# Mutating a nanobody against a zinc ribbon protein

Target, a putative zinc ribbon domain-containing protein from unclassified Bacteroidota: MEKQICQSCGITLTEENKGLNADKSQNEEYCHYCFNYGEFTEPKMTLDLQIKKLSEMAISNFNLSEDEALTMAKKTLPKLKRWQH

Starting binder, a nanobody: QVQLQESGGGLVQAGGSLRLSCAASGRTDHIDVMGWFRQAPGKEREFVAAIQWVTGDTYDADSVKGRFAISRDNAKNTVYLQMNSLKPEDTAVYYCAALAEPPGAPPLRFTTYWGQGTQVTVSS

Predicted starting complex, target first:
Amino acid sequence: MEKQICQSCGITLTEENKGLNADKSQNEEYCHYCFNYGEFTEPKMTLDLQIKKLSEMAISNFNLSEDEALTMAKKTLPKLKRWQH
Amino acid sequence: QVQLQESGGGLVQAGGSLRLSCAASGRTDHIDVMGWFRQAPGKEREFVAAIQWVTGDTYDADSVKGRFAISRDNAKNTVYLQMNSLKPEDTAVYYCAALAEPPGAPPLRFTTYWGQGTQVTVSS
Repeated sequence: MEKQICQSCGITLTEENKGLNADKSQNEEYCHYCFNYGEFTEPKMTLDLQIKKLSEMAISNFNLSEDEALTMAKKTLPKLKRWQH
Repeated sequence: QVQLQESGGGLVQAGGSLRLSCAASGRTDHIDVMGWFRQAPGKEREFVAAIQWVTGDTYDADSVKGRFAISRDNAKNTVYLQMNSLKPEDTAVYYCAALAEPPGAPPLRFTTYWGQGTQVTVSS
């Protein structure tokens, strides 16, 4: 089975971090930080806020410049299913 | 925990090429991003390139754009940095890095793992 990324925040999906559907089965598209028991944990989250959040994480963990972190987040997040409609 | 081992550094003349390798071992199925950084003497460590582990999407620093390319080999848990058109300014210790979610982590908390580094020296 091919590995997937969370379609909300972009982290690698693992057996330990998958979210749950309403029937408590494992969700194969979203991690448990973003989706649990059939619902998004932060239903009012926006793409712009998620870009900011991911950028701050990349700066602190990878020592990227602000421009580098924004470029990475803006390339990754808009492609994800949650943010396409 | 993830262990990273770089190889492929060395001495090369300006205009030449080198290929760096970084083999990952340990809990590699939790890796989100792998990348290369470099540090020249007396300078801050700087970003070179990164690859999203699952999707293969790549990101390059402006200073190396068009000259360096990051790639991965899924079967070997290895990332590469192909360095072409090398300049004396590229002389540095090159570090491999991995961003991974550790077991039992709080929401969206990651750990960065670093290799020991490999020296690249570009002579004129």

The site combines target loops, including Ile11, Thr12, Glu16 and Tyr33, with a helical surface that includes Met57, Phe62, Met72 and Lys79. All three of the binder's CDR loops make contact, as do its framework residues Phe37 and Phe47. Numbering is sequential along each chain, with no antibody scheme.

All structures and binding outcomes here are computed, not measured. Each design is compared with the baseline, the best design so far. Residues belong to the binder unless called the target's.

## Design 1

Asp29 in CDR1 grazes target Lys3, Thr12 and Thr14. If Asp29Ser is made, does binding suffer?

Prediction: No, it holds steady, and the baseline stays. Serine grazes the same residues, suggesting that the charge contributes little.

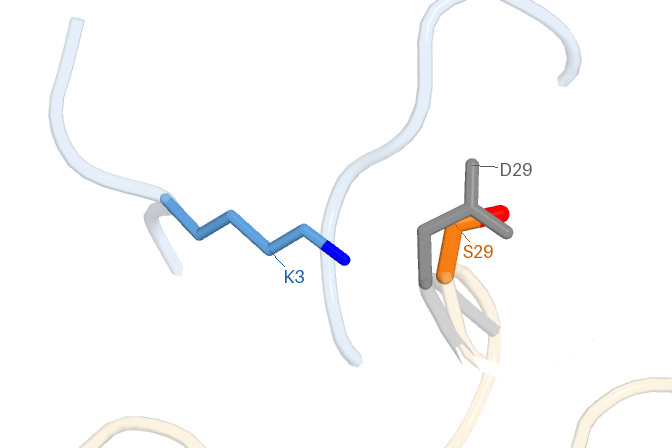
Asp29Ser near target Lys3, with the old side chain gray, the new one orange and target residues blue. Each close-up shows one of several predicted models, with close polar atoms joined by dashes; the description keeps to bonds found in a majority of the models.

## Design 2

Leu108 in CDR3 has no consistent target contact. Is the Leu108Ile variant a stronger binder?

Prediction: No, it binds about as well. Isoleucine finds no lasting contact either and is not kept.

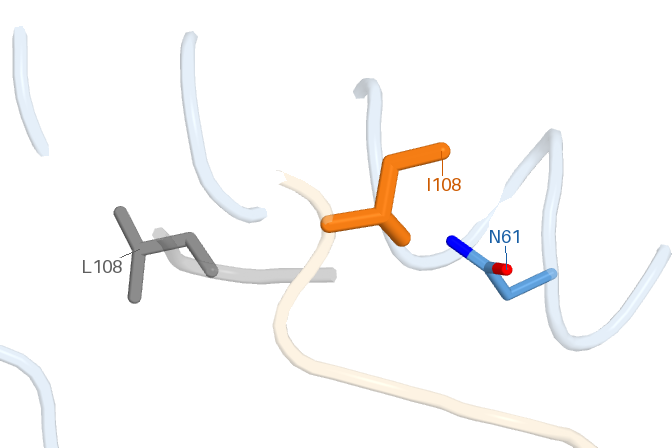
Leu108Ile near target Asn61, with the old binder overlaid on the new pose.

## Design 3

Tyr59 in CDR2 rests against target Met72 and Lys75 and hydrogen-bonds to target Thr76. Is Tyr59Gly worth keeping?

Prediction: Yes, binding improves, making this the baseline. Glycine hardly reaches the helix, but Ala50 now meets target Met72, Asp57 hydrogen-bonds to target Thr76, and His30 leans on target Glu16. Removing the ring may let neighbors settle differently, which need not mean tyrosine is unsuitable.

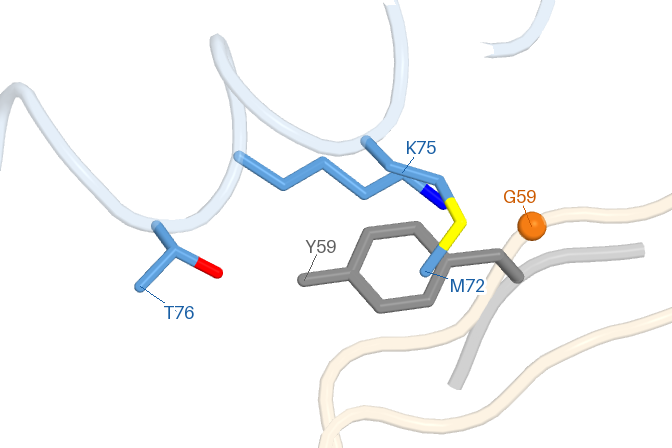
Tyr59Gly with target Met72, Lys75 and Thr76.

## Design 4

Thr112 in CDR3 hydrogen-bonds to the backbone of target Asn61 and touches target Phe62. What does Thr112Ser do to affinity?

Prediction: It lowers it, so threonine stays. Serine keeps the hydrogen bond but lies against target Asn61 instead of Phe62. Losing nonpolar contact with that ring may be the cost, though other contacts also shift.

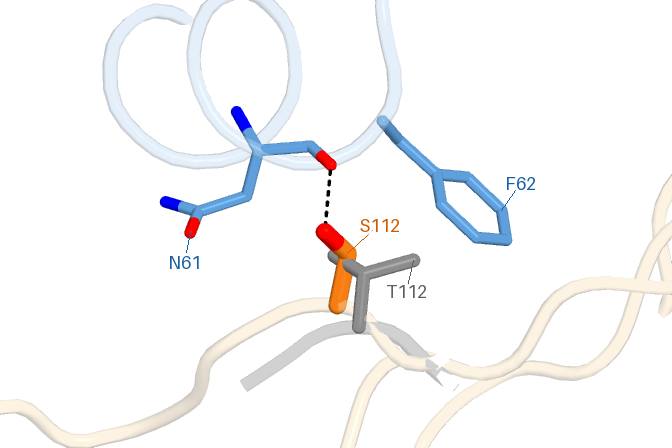
Thr112Ser with target Asn61 and Phe62.

## Design 5

Val54 in CDR2 nestles against target Lys3, Gln4, Ile5 and Thr12. Does Val54Ile give a stronger or weaker binder?

Prediction: Neither; it is comparable, and valine stays. Isoleucine touches the same residues, so its extra carbon apparently adds little.

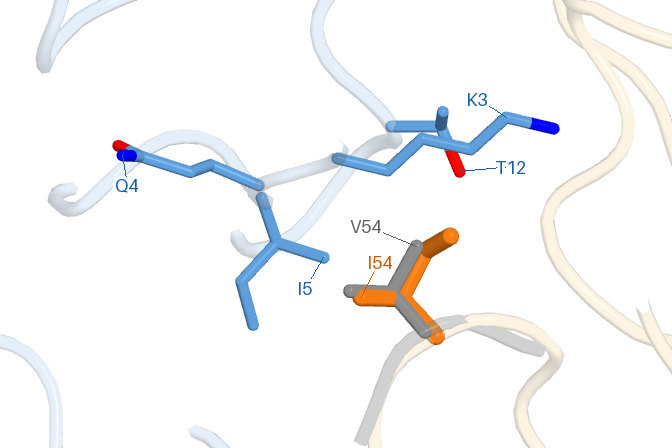
Val54Ile with target Lys3, Gln4, Ile5 and Thr12.

## Design 6

Asp29 now sits near the like-charged target Glu16, and Val54 holds its patch. If Asp29Glu and Val54Pro are made, does binding suffer?

Prediction: Yes, and both are dropped. Glu29 makes only glancing contacts, Pro54 loses target Gln4, and Ala50 leaves target Met72. Proline may constrain CDR2 awkwardly, but neither mutation is isolated.

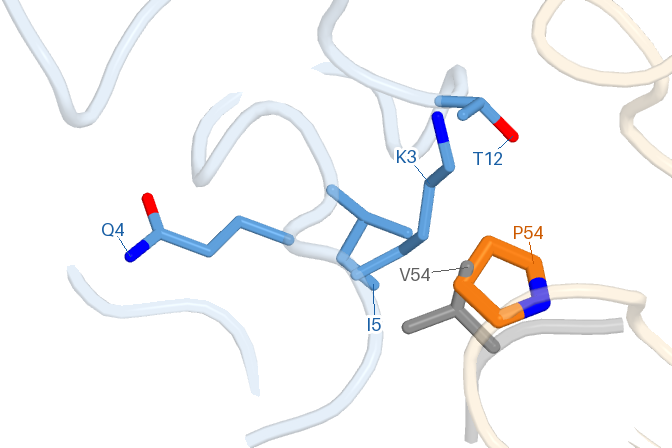
Val54Pro with target Lys3, Gln4, Ile5 and Thr12.

## Design 7

In this baseline, Gln52 in CDR2 only brushes target Gly10, Met72 and Thr76. Is the Gln52Phe variant a stronger binder?

Prediction: No, it is far weaker and is discarded. The ring lies against target Met72 and Thr76, but Arg27 and His30 lose their bonds to target Glu16. Its bulk may shift the binder at CDR1's expense.

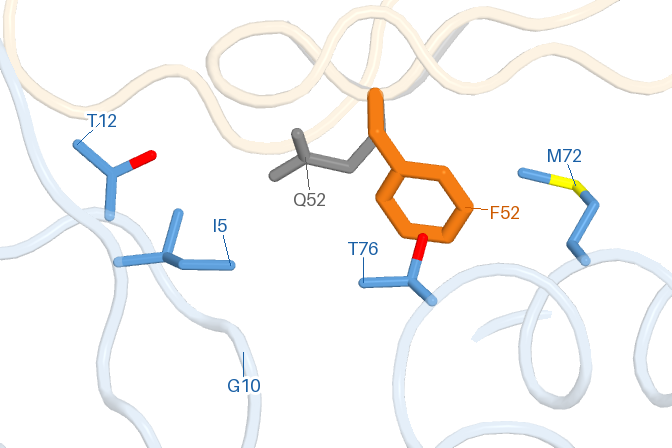
Gln52Phe with target Ile5, Gly10, Thr12, Met72 and Thr76.

## Design 8

Phe110 in CDR3 presses against target Ile11, Met57 and Asn61. Is Phe110Tyr worth keeping?

Prediction: No, binding declines sharply. Tyrosine loses target Asn61, and Arg27 loses its salt bridge to target Glu16. The added hydroxyl probably fits poorly in this largely nonpolar spot.

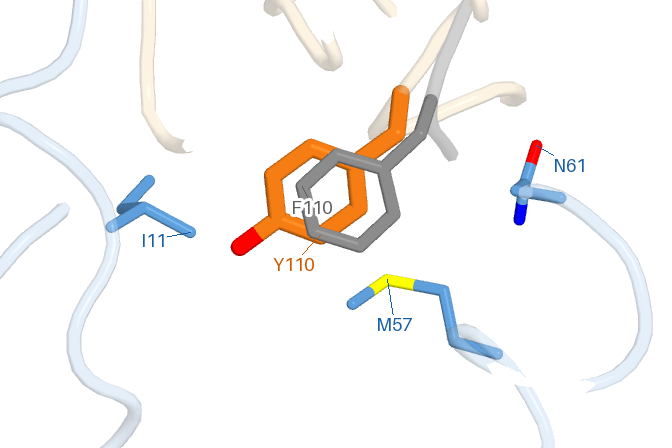
Phe110Tyr with target Ile11, Met57 and Asn61.

## Design 9

Thr28 has no regular contact, Ala50 touches target Met72, Gly59 skims target Met72 and Lys75, and Ala97 meets target Phe62. What do Thr28Ile, Ala50Asp, Gly59Glu and Ala97Ile do to affinity?

Prediction: They lower it greatly, and none is kept. No reliable binding position emerges. New acids near target Met72 and Glu68 could be unfavorable, as could crowding at target Phe62, but the causes cannot be separated.

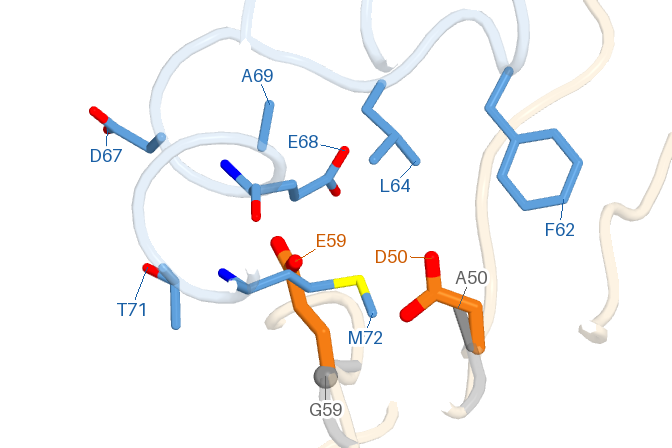
Ala50Asp and Gly59Glu, overlaid on the earlier pose, near target Phe62, Glu68 and Met72.

## Design 10

Asp29 neighbors target Glu16, and Thr55 grazes target Ile5 and Thr76. Leu108 now contacts target Ile11, Tyr33 and Met57, while Thr112 holds target Asn61 and Phe62. Do Asp29Asn, Thr55Val, Leu108Ile and Thr112Ala give a stronger or weaker binder?

Prediction: Neither, so the baseline stands. Asn29 removes a like charge, Val55 rests on target Ile5, and Ile108 trades its packing for a backbone hydrogen bond to target Tyr33. Ala112 loses its hydrogen bond but still touches target Phe62. CDR1 loses its bonds to target Glu16, so gains and losses may cancel.

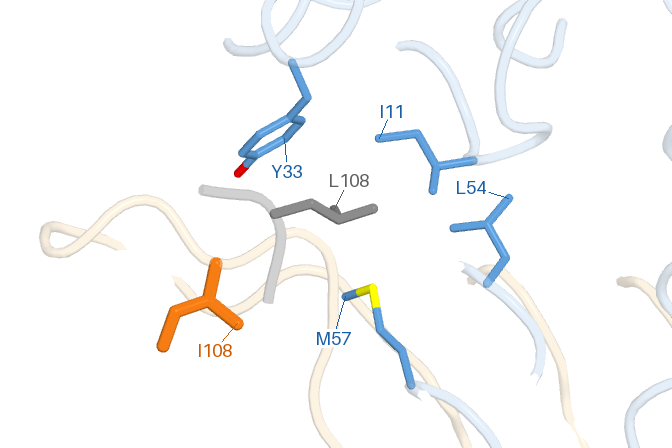
Leu108Ile with target Ile11, Tyr33, Leu54 and Met57.

## Design 11

Asp29 lies near target Glu16, while His30 hydrogen-bonds to that acid and touches target Thr14. Gly59 skims target Met72 and Lys75, and Pro107 brushes target Tyr33. If Asp29Ser, His30Arg, Gly59Tyr and Pro107Glu are made, does binding suffer?

Prediction: No, it improves, and all four enter the baseline. Arg30 forms a salt bridge with target Glu16, and Ser29 makes a backbone hydrogen bond to target Lys3. Tyr59 regains its original contacts, while Glu107 stays peripheral. Better charge pairing is a plausible reason, though no single mutation can be credited.

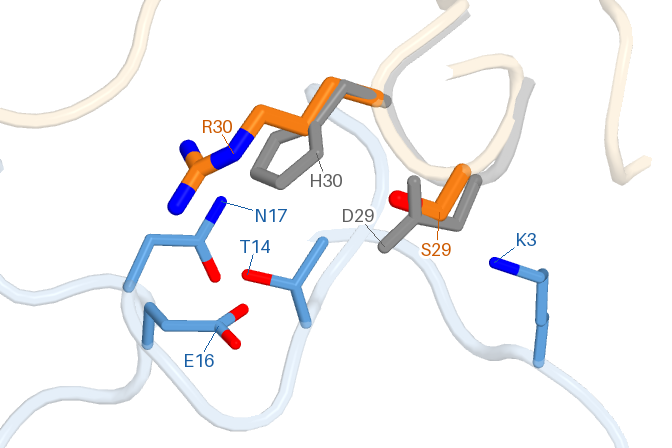
His30Arg and Asp29Ser with target Lys3, Thr14, Glu16 and Asn17.

## Design 12

Ser29 bonds to target Lys3, Arg30 pairs with target Glu16, Asp57 pairs with target Lys79, and Leu99 lies against target Asn61 and Phe62. Is the variant with Ser29Tyr, Arg30Lys, Asp57Asn and Leu99Phe a stronger binder?

Prediction: No, it is much weaker and is dropped. Its placement is too uncertain to assign contacts. Neutralizing Asp57 or enlarging Leu99 might each contribute.

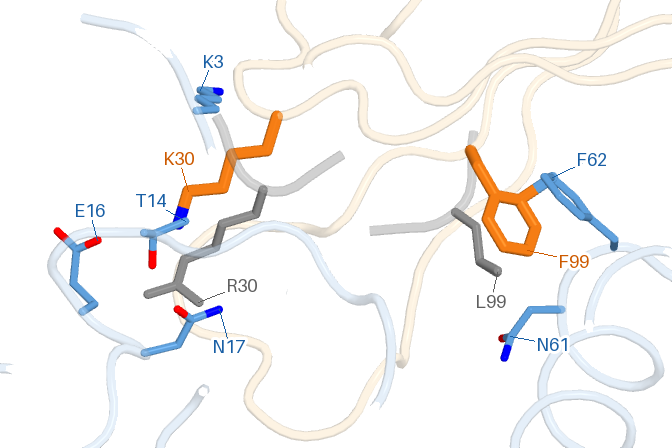
Leu99Phe and Arg30Lys with target Lys3, Glu16, Asn61 and Phe62.

## Design 13

Val54 still touches target Lys3, Gln4, Ile5 and Thr12. Is Val54Ile worth keeping on this baseline?

Prediction: Not especially; binding barely changes, and valine stays. The contacts again match, suggesting that either branched side chain serves.

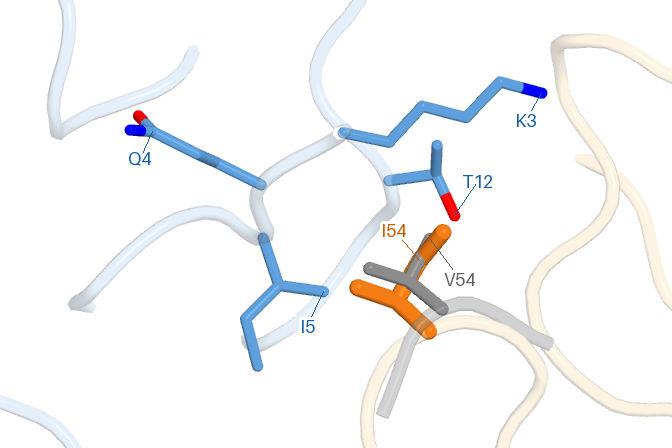
Val54Ile beside target Lys3, Gln4, Ile5 and Thr12.

## Design 14

Leu99 in CDR3 sits against target Asn61 and Phe62. What does Leu99Tyr do to affinity?

Prediction: It lowers it steeply, so leucine stays. Tyrosine keeps both neighbors, and Glu101 loses target Ile11, which hardly explains so large a drop. An aromatic ring may be too bulky here, consistent with Design 12.

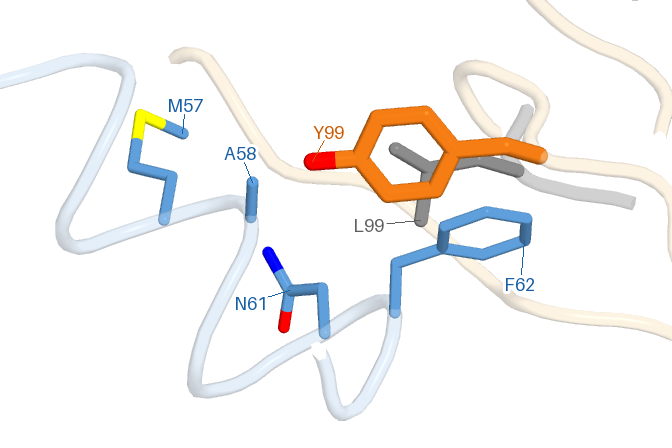
Leu99Tyr with target Met57, Ala58, Asn61 and Phe62.

## Design 15

Ile31 in CDR1 makes a backbone hydrogen bond to target Thr12, and Tyr59 contacts target Met72, Lys75 and Thr76. Do Ile31Asp and Tyr59Ile give a stronger or weaker binder?

Prediction: Far weaker, and both are dropped. Asp31 loses the bond, and Val54 leaves target Gln4 and Thr12. Ile59 lies along target Glu68, Thr71, Met72 and Lys75 without bonding to Thr76. A loosened hold around target Thr12 may matter, but either mutation could be responsible.

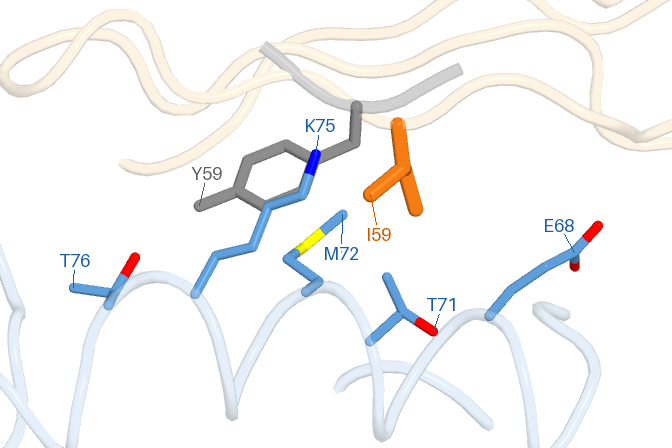
Tyr59Ile with target Glu68, Thr71, Met72, Lys75 and Thr76.

## Design 16

Asp32 in CDR1 touches target Ile11 and hydrogen-bonds to both the backbone and side chain of target Thr12. Thr55 grazes target Ile5. If Asp32Thr and Thr55Ile are made, does binding suffer?

Prediction: No, it improves, and both are kept. Thr32 gives up the side-chain bond but retains the other contacts, while Ile55 settles against target Ile5. Less charge beside one isoleucine and more nonpolar surface against the other could both help; their shares are unknown.

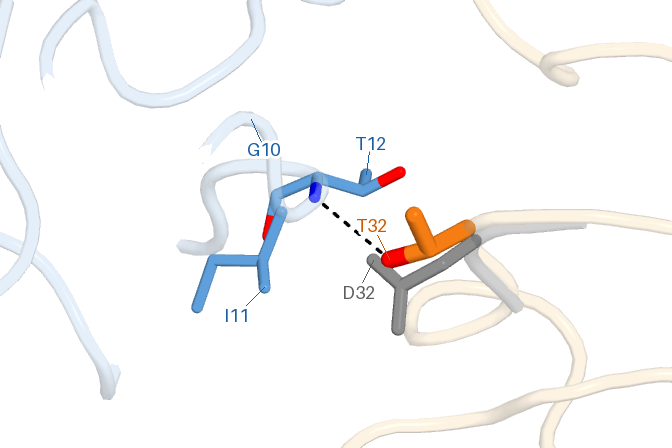
Asp32Thr with target Gly10, Ile11 and Thr12.

## What this target wants

The best overall is Design 16: QVQLQESGGGLVQAGGSLRLSCAASGRTSRITVMGWFRQAPGKEREFVAAIQWVIGDTYDADSVKGRFAISRDNAKNTVYLQMNSLKPEDTAVYYCAALAEPPGAPELRFTTYWGQGTQVTVSS

It carries Asp29Ser, His30Arg, Asp32Thr, Thr55Ile and Pro107Glu, with Tyr59 restored. It is predicted to bind far better than the start, with a confidently modelled interface.

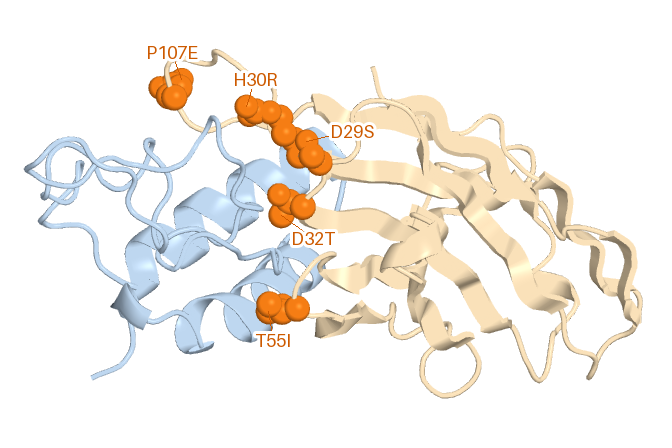
The final complex, with the target pale blue, the binder pale orange and side chains that differ from the start as orange spheres.

At the target's loops, the predictions favor Arg30 opposite target Glu16, Ile31 and Thr32 bonding to target Thr12, and branched nonpolar residues at 54 and 55 against target Ile5. Support for positions 30, 31, 32 and 55 comes only from combined mutations. Glu101, never varied, hydrogen-bonds to target Asn17 and Tyr33.

At the hydrophobic surface around target Ile11, Met57 and Phe62, they favor Leu99, Phe110 and Thr112, with Phe37 and Phe47 covering target Leu64 nearby. Along the target's last helix, the best design pairs Asp57 with target Lys79 and lays Tyr59 on target Met72, though glycine also serves at 59.

The predictions argue against phenylalanine at 52, tyrosine at 99 or 110, and serine at 112. Designs that add acids at 31, 50 or 59, or proline at 54, also fare worse, though always alongside other changes.